Recognition of integration host factor subunit alpha by a helical minibinder

The covered surface of the target, integration host factor subunit alpha from Hyphomicrobiales, spans its N-terminal helices, a neighbouring sheet and a helix near the C-terminus. Much of it is hydrophobic, built from leucine, isoleucine, valine and phenylalanine side chains. At its borders lie a cluster of glutamates and a strand whose backbone is available for hydrogen bonding.

Target sequence: MTRASLREAVYSCCPTLSRAEARQILDATFEEISEALVRGESVKLRSFGSFNVRAKRERIGRNPKTGVEAPICSRKVLTFKASPVLIAQVNGLPIEHLEEAD

Starting binder, 73 residues: GEPEPDEEELKERVARRLRRRGMPRAAELVDKVVPVIVERLSKFFVKVVKKKGKKSLDAAFEEIYERVFISPD

Predicted starting complex, target first:
């Protein structure tokens, strides 16, 4: 599945959209999610899950301009926690059985 | 401080971005379209988990993230 195939699914569900509108809404949605994650914000999509960002400092890096060792990088680690709704869908349960999700 | 964005905040940010691009009609449709996007992501996630086996929810998410969130398409 790709972003293009998601665009086609949006067309199928929302036939009143023009092609340009559907593309722009989809692209803007992922841009906003990606930019929030880059800023270190966690994003919650209730029926899907939470995207959590943690800065994982790689221990020692050397600043090439000064030679000083410091935590230069920040490798950001993205973790995902599926919502109870999504877990129920994975297990084939109705949505109203949310408390049975892990 | 801004709270961590949830789906409602995401919709508002998306709509604001579209208005800045001169697409007010698209911005009006965000409330309808974003839930469709989330639903399709959920269906794809379920399919990937069933294909890969239930051991790896994290691997299913990583596949979605690479193919959908960071794809240049």
């Amino acid at each position: 599945m790709t972003r293009a195939s998601l665009r086609e699914a949006v067309y199928s569900c929302c036939p009143t959209l023009s092609r340009a509108e559907a593309r722009q809404i989809l692209d803007a949605t992922f841009e906003e999610i990606s930019e929030a994650l880059v800023r270190g914000e966690s994003v919650k999509l209730r029926s899907f899950g939470s995207f959590n960002v943690r800065a994982k400092r790689e221990r020692i890096g050397r600043n090439p301009k000064t030679g000083v060792e410091a935590p230069i990088c920040s490798r950001k680690v993205l973790t995902f926690k599926a919502s109870p709704v999504l877990i129920a869908q994975v297990n084939g349960l109705p949505i109203e059985h949310l408390e049975e999700a892990d | 401080g801004e709270p961590e964005p949830d789906e409602e905040e995401l919709k508002e940010r998306v709509a604001r971005r579209l208005r800045r691009r001169g697409m007010p009609r698209a911005a009006e449709l965000v409330d309808k379209v974003v839930p469709v996007i989330v639903e399709r992501l959920s269906k794809f996630f379920v399919k990937v988990v069933k294909k890969k086996g239930k051991k790896s929810l994290d691997a299913a998410f990583e596949e979605i993230y690479e193919r959908v969130f960071i794809s240049p398409d």

The binder lays three helices and an N-terminal loop over this surface. All structures described here, and all gains, losses and ties in binding, are computed estimates rather than measurements. Each trial changes the parent, meaning the best design so far, and is compared with it.

Trial 1. Val36Tyr enlarges a side chain in the binder's second helix that rests on target Val10 and Cys13. The variant is predicted to bind about as well as the parent, which stays in place. Tyrosine keeps both partners and reaches target Ala9, but binder Arg40 loses that alanine, and binder Asp73 loses its salt bridge to target Arg7. The ring seems to redistribute contact more than add to it.

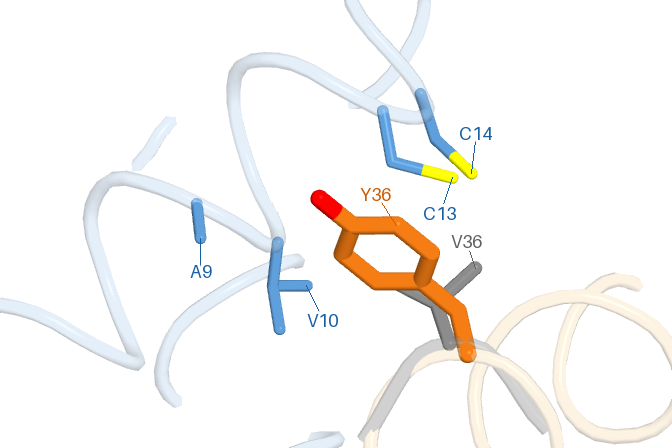
Val36Tyr beside target Ala9, Val10, Cys13 and Cys14, with the old side chain gray, the new one orange and target residues blue. Here and below, any dashes link polar atoms that lie close in one sampled model; the description keeps to bonds found in a majority of the models.

Trial 2. Arg40Met/Tyr65Arg replaces an arginine lying against target Leu6 and Ala9, and a third-helix tyrosine lying against target Leu78. We would expect binding on par with the parent's, and neither change is kept. Methionine preserves the packing, suggesting that arginine serves here through its hydrocarbon stem. Arg65 only grazes the target leucine, at no evident cost to the pair.

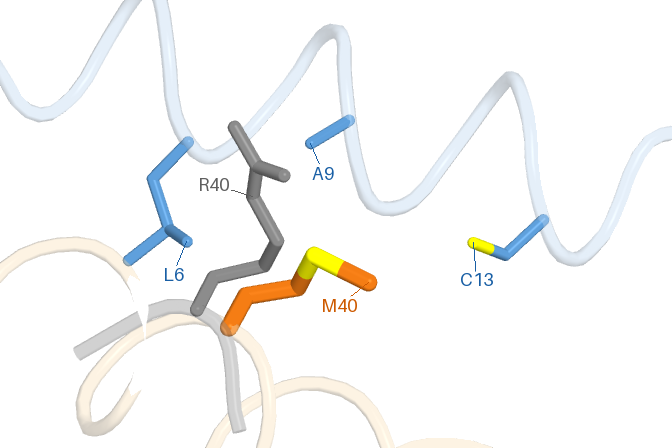
Arg40Met with target Leu6, Ala9 and Cys13.

Trial 3. Phe44Met exchanges a second-helix ring that touches target Met1 for a flexible chain. The predicted result is unaltered binding, so the parent stands. Methionine holds the same partner and adds target Leu6. Either hydrophobic shape apparently suits this spot by the target's N-terminus.

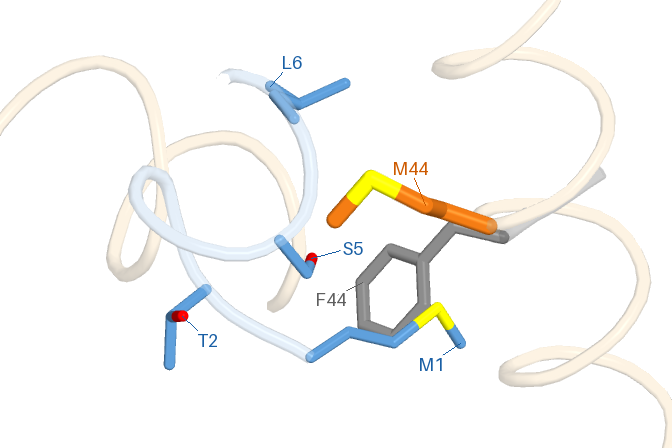
Phe44Met with target Met1, Thr2, Ser5 and Leu6.

Trial 4. Glu4Gln/Ser42His neutralizes a binder loop residue that leans on target Ser42 and enlarges the binder's own Ser42, which skims target Ser47, Phe48, Leu86 and Gln89. In the model, the pair does not alter binding and is set aside. Histidine settles against target Phe48, Leu86 and Gln89, hydrogen bonding to the last, while Gln4 makes only faint contact with its serine partner. The gain and loss may cancel, or both may matter little.

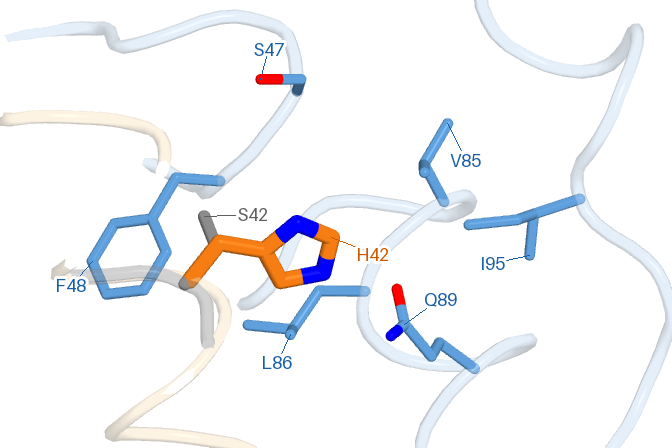
Ser42His among target Ser47, Phe48, Val85, Leu86, Gln89 and Ile95.

Trial 5. Glu8Asp/Phe44Met shortens a first-helix glutamate that brushes target Arg46 and again replaces the ring beside target Met1. The computed effect on binding is neutral, and the parent is retained. Asp8 has no persistent partner. Met44 now sits on target Thr2 and Leu6, and binder Arg67 also meets that threonine. The methionine's shifting partners suggest a loosely defined site.

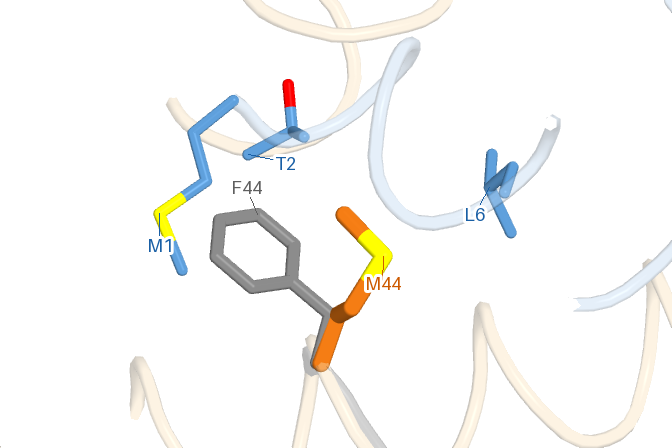
Phe44Met beside target Met1, Thr2 and Leu6.

Trial 6. Pro5Val changes a residue in the binder's N-terminal loop that lies against target Glu41 and forms a backbone hydrogen bond with target Lys44. The variant is predicted to bind better and becomes the parent. Valine keeps these interactions and adds backbone pairing with target Ser42, while binder Glu4 gains contact with target Lys44. Unlike proline, valine has an amide hydrogen to donate, and its branched side chain favors an extended backbone. Together these properties probably help the loop lie along the target's strand.

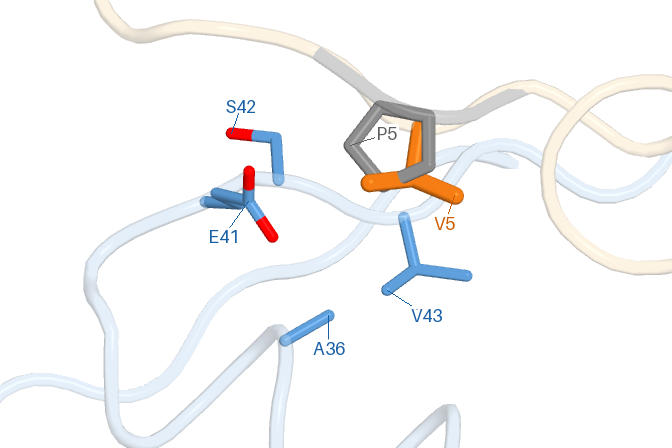
Pro5Val with target Ala36, Glu41, Ser42 and Val43.

Trial 7. Met23Leu alters the loop between the binder's first and second helices, where methionine touches target Gln24. Expected binding matches that of the parent, so methionine stays. Leucine makes the same contact, as might be expected of a similarly sized hydrophobic residue. A distant new contact, between binder Tyr65 and target Leu37, brings no evident benefit.

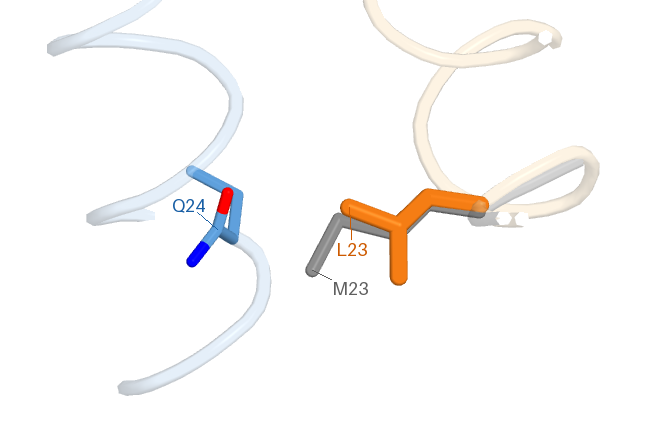
Met23Leu next to target Gln24.

Trial 8. Glu4Thr/Arg25His replaces the glutamate against target Ser42 and Lys44, along with an arginine that forms a salt bridge to target Glu21 and a hydrogen bond to the backbone of target Thr16. Modelled binding comes out essentially unchanged, and the pair is not adopted. Thr4 retains only glancing contact, and His25 rests on the target glutamate without either polar bond. Such bonds may be worth little where water competes for the same groups.

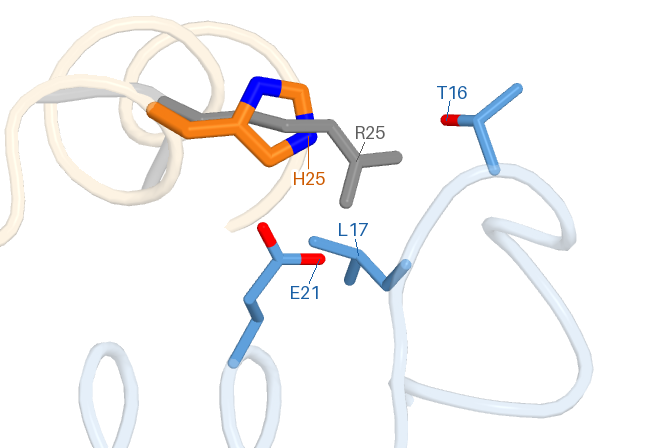
Arg25His with target Thr16, Leu17 and Glu21.

Trial 9. Leu41Phe/Tyr65His changes a second-helix leucine seated on target Phe48 and the tyrosine now covering target Val53 and Leu78. Together they reduce predicted binding and are discarded. Phe41 adds target Met1 and Phe30, while His65 keeps only Leu78. Binder Val5 picks up target Val43, but binder Phe61 leaves target Phe48, Phe69 loses its backbone hydrogen bond to target Arg3, and Asp73 parts from target Arg7. The larger ring may crowd the core and displace the third helix. The tolerance of Arg65 in trial 2 fits that reading, but histidine could still share the blame.

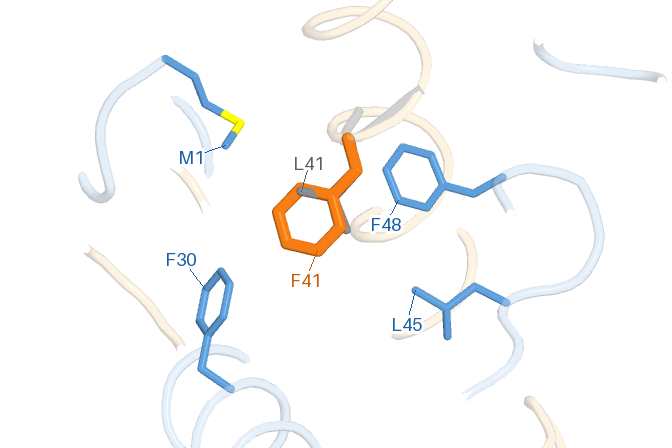
Leu41Phe among target Met1, Phe30, Leu45 and Phe48.

Trial 10. Val33Ala trims a second-helix side chain that meets target Val10 and Ile25. The computed verdict on binding is neutral, and valine remains. Alanine still reaches both partners. Around it, binder Leu29, Val36 and Ile37 gain target Cys14, Ala9 and Val10 respectively, while binder Val36 loses target Val10 and binder Phe44 loses target Met1. The helix seems to accommodate the smaller residue by resettling.

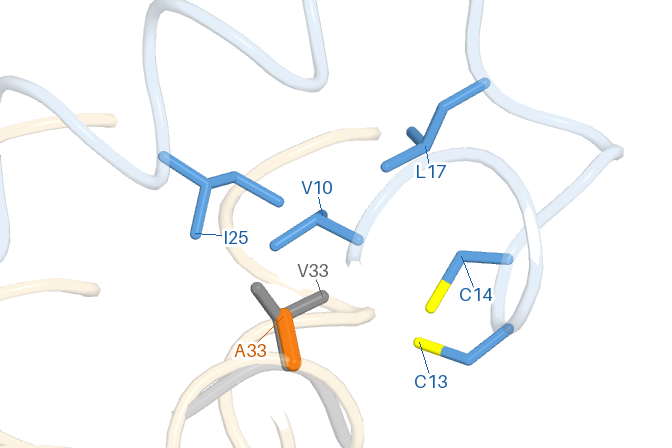
Val33Ala with target Val10, Cys13, Cys14, Leu17 and Ile25.

Trial 11. Val5Lys/Arg17Tyr replaces the valine paired with the target's strand and a first-helix arginine that lies over target Ala28 and Glu32, forming salt bridges with Glu31, Glu32 and Glu35. The variant is predicted to bind worse, and the parent is kept. Lys5 has no lasting contact, and binder Pro3 loses its backbone bond to target Ser42. Tyr17 retains only target Ala28, binder Leu18 loses that alanine, and binder Arg21 loses its bridge to target Glu31. Either the loop's release or the loss of charge pairing could be responsible. Lysine also has an amide hydrogen, so that feature alone evidently does not secure the loop.

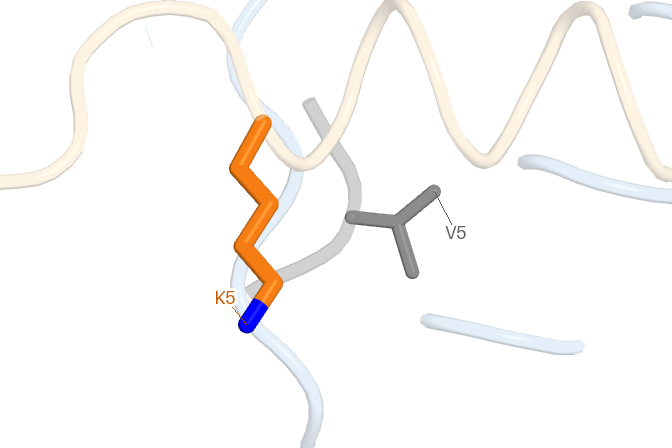
Val5Lys, with the old binder laid onto the new pose and no target residue near enough to be drawn.

Trial 12. Asp6Ser/Glu7Gln removes negative charges where the binder's loop enters its first helix. Asp6 grazes target Lys44, while Glu7 pairs backbone to backbone with that lysine and hydrogen bonds to the backbone of target Arg46. We would expect stronger binding than the parent's, and both changes are carried forward. Ser6 and Gln7 reproduce the old contacts, and binder Val5 gains target Val43. Less repulsion within this acidic stretch of the binder might help it settle against the strand, but the contacts explain little, and neither change can be credited alone.

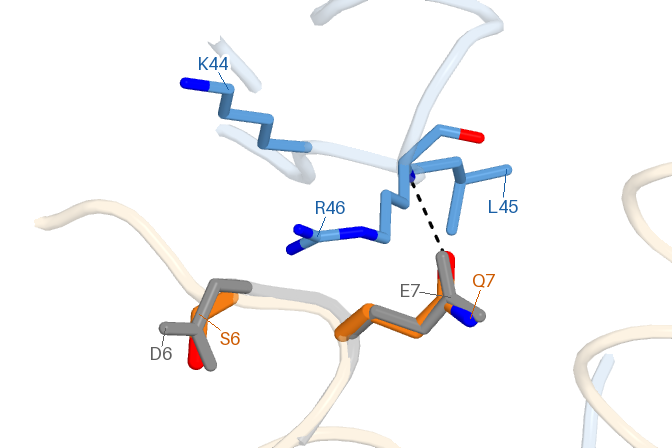
Asp6Ser/Glu7Gln beside target Lys44, Leu45 and Arg46.

Trial 13. Phe45Tyr/Lys50Arg adds a hydroxyl to a second-helix ring nestled among target Phe48, Phe80, Leu86 and Val90, and replaces a lysine with no regular partner. The pair leaves predicted binding about where it was and is dropped. Tyrosine keeps all the ring's contacts, so the pocket appears to tolerate the hydroxyl. Arg50 skims target Gln89 and Val90, and binder Glu2 gains hydrogen bonds to target Ser42 and Asn52, without apparent advantage.

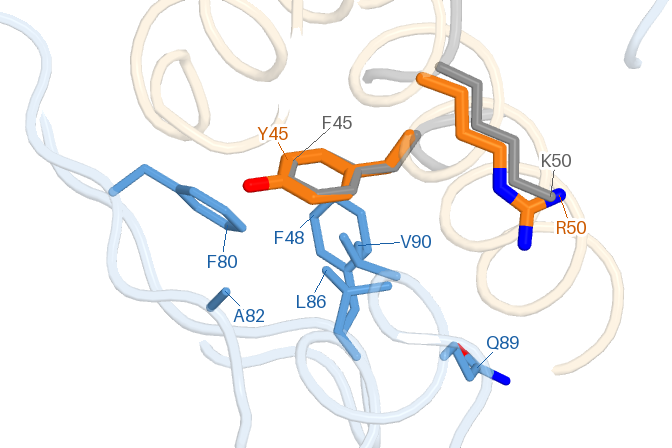
Phe45Tyr/Lys50Arg with target Phe48, Phe80, Ala82, Leu86, Gln89 and Val90.

Trial 14. Arg40Asn/Glu62Arg shortens the residue on target Leu6 and Ala9 and reverses the charge of a third-helix residue touching target Leu78. These changes do not appreciably alter modelled binding, so the parent stands. Asn40 keeps only Leu6, and Arg62 still meets Leu78. Taken with the earlier methionine, this suggests that binder position 40 needs neither charge nor full length.

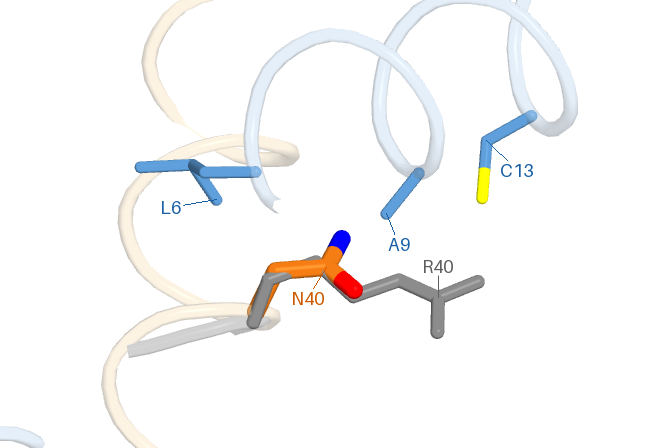
Arg40Asn near target Leu6, Ala9 and Cys13.

Trial 15. Leu29Arg puts a charge in the second helix, where leucine touches target Leu17. The prediction for binding is neutral, and leucine is retained. Arginine maintains the contact, plausibly through its stem with the charged tip in solvent. Neighbouring binder Arg25 stops packing against target Glu21.

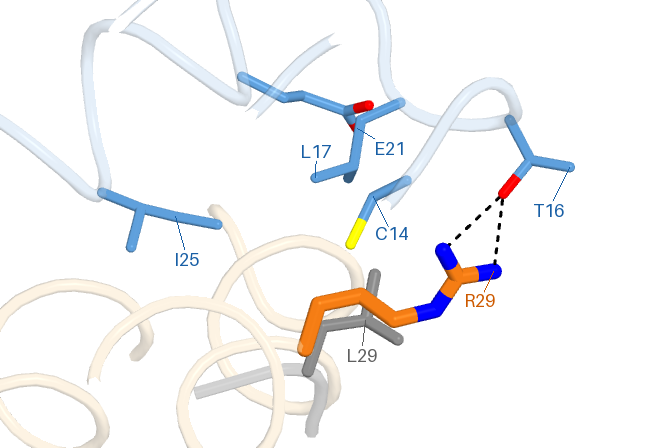
Leu29Arg with target Cys14, Thr16, Leu17, Glu21 and Ile25.

Trial 16. Glu8Asp/Lys50Arg changes two binder residues that lack consistent target contact in the parent. The variant is predicted to bind about equally and is not kept. Asp8 remains unengaged, while Arg50 hydrogen bonds to the backbone of target Gln89. That peripheral bond probably does little more than replace one to water.

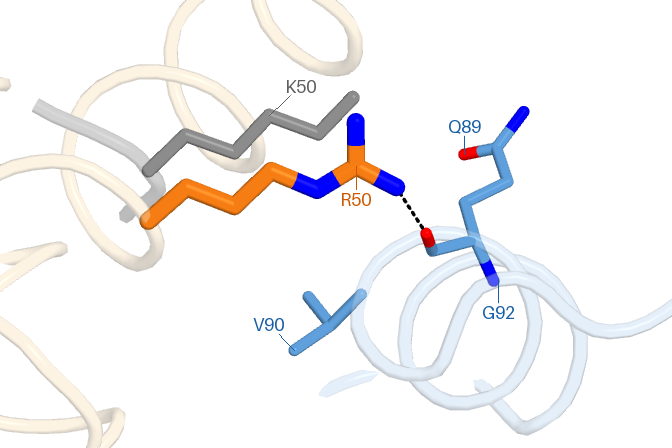
Lys50Arg beside target Gln89, Val90 and Gly92.

The best design overall is the parent established in trial 12, which carries Pro5Val/Asp6Ser/Glu7Gln. It is predicted to bind far better than the starting design, and its interface is modelled with confidence.

Final binder: GEPEVSQEELKERVARRLRRRGMPRAAELVDKVVPVIVERLSKFFVKVVKKKGKKSLDAAFEEIYERVFISPD

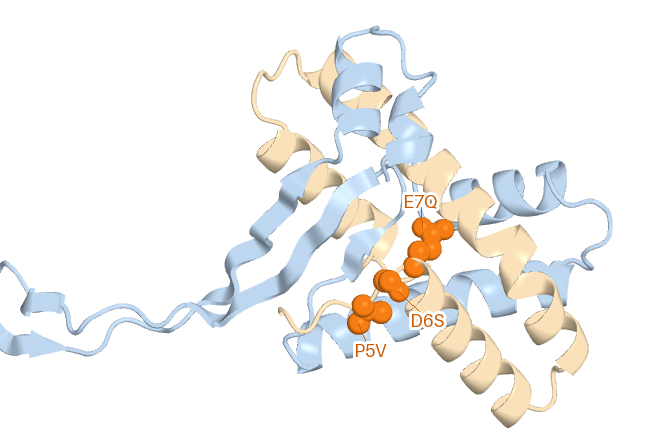
The whole final complex, with the target pale blue, the binder pale orange and the side chains that differ from the start shown as orange spheres.

The predictions favor a binder that combines broad hydrophobic coverage with backbone pairing along target Ser42 to Arg46. The gains arise at that strand, with valine at binder position 5 and the neutral pair Ser6 and Gln7. On the first helix, the favored design sets Arg13 against target Glu41, and Arg17 and Arg21 against the acidic patch around target Glu31.

The hydrophobic coverage comes from aliphatic binder residues, including Leu10, Val14, Leu18 and Ile37, on the target's helices, and from Leu41 on target Phe48. Aromatic rings at binder positions 45, 61 and 69 cover the target's phenylalanines. Apart from positions 41 and 45, these residues go unvaried, so their importance is inferred from the structure.

Binder positions 23, 25, 29, 33, 36, 40, 44 and 50 accept the replacements tried, and extra contacts there bring no predicted gain. The combinations to avoid are Leu41Phe/Tyr65His, which disturbs the third helix's contacts, and Val5Lys/Arg17Tyr, which gives up both strand pairing and salt bridges.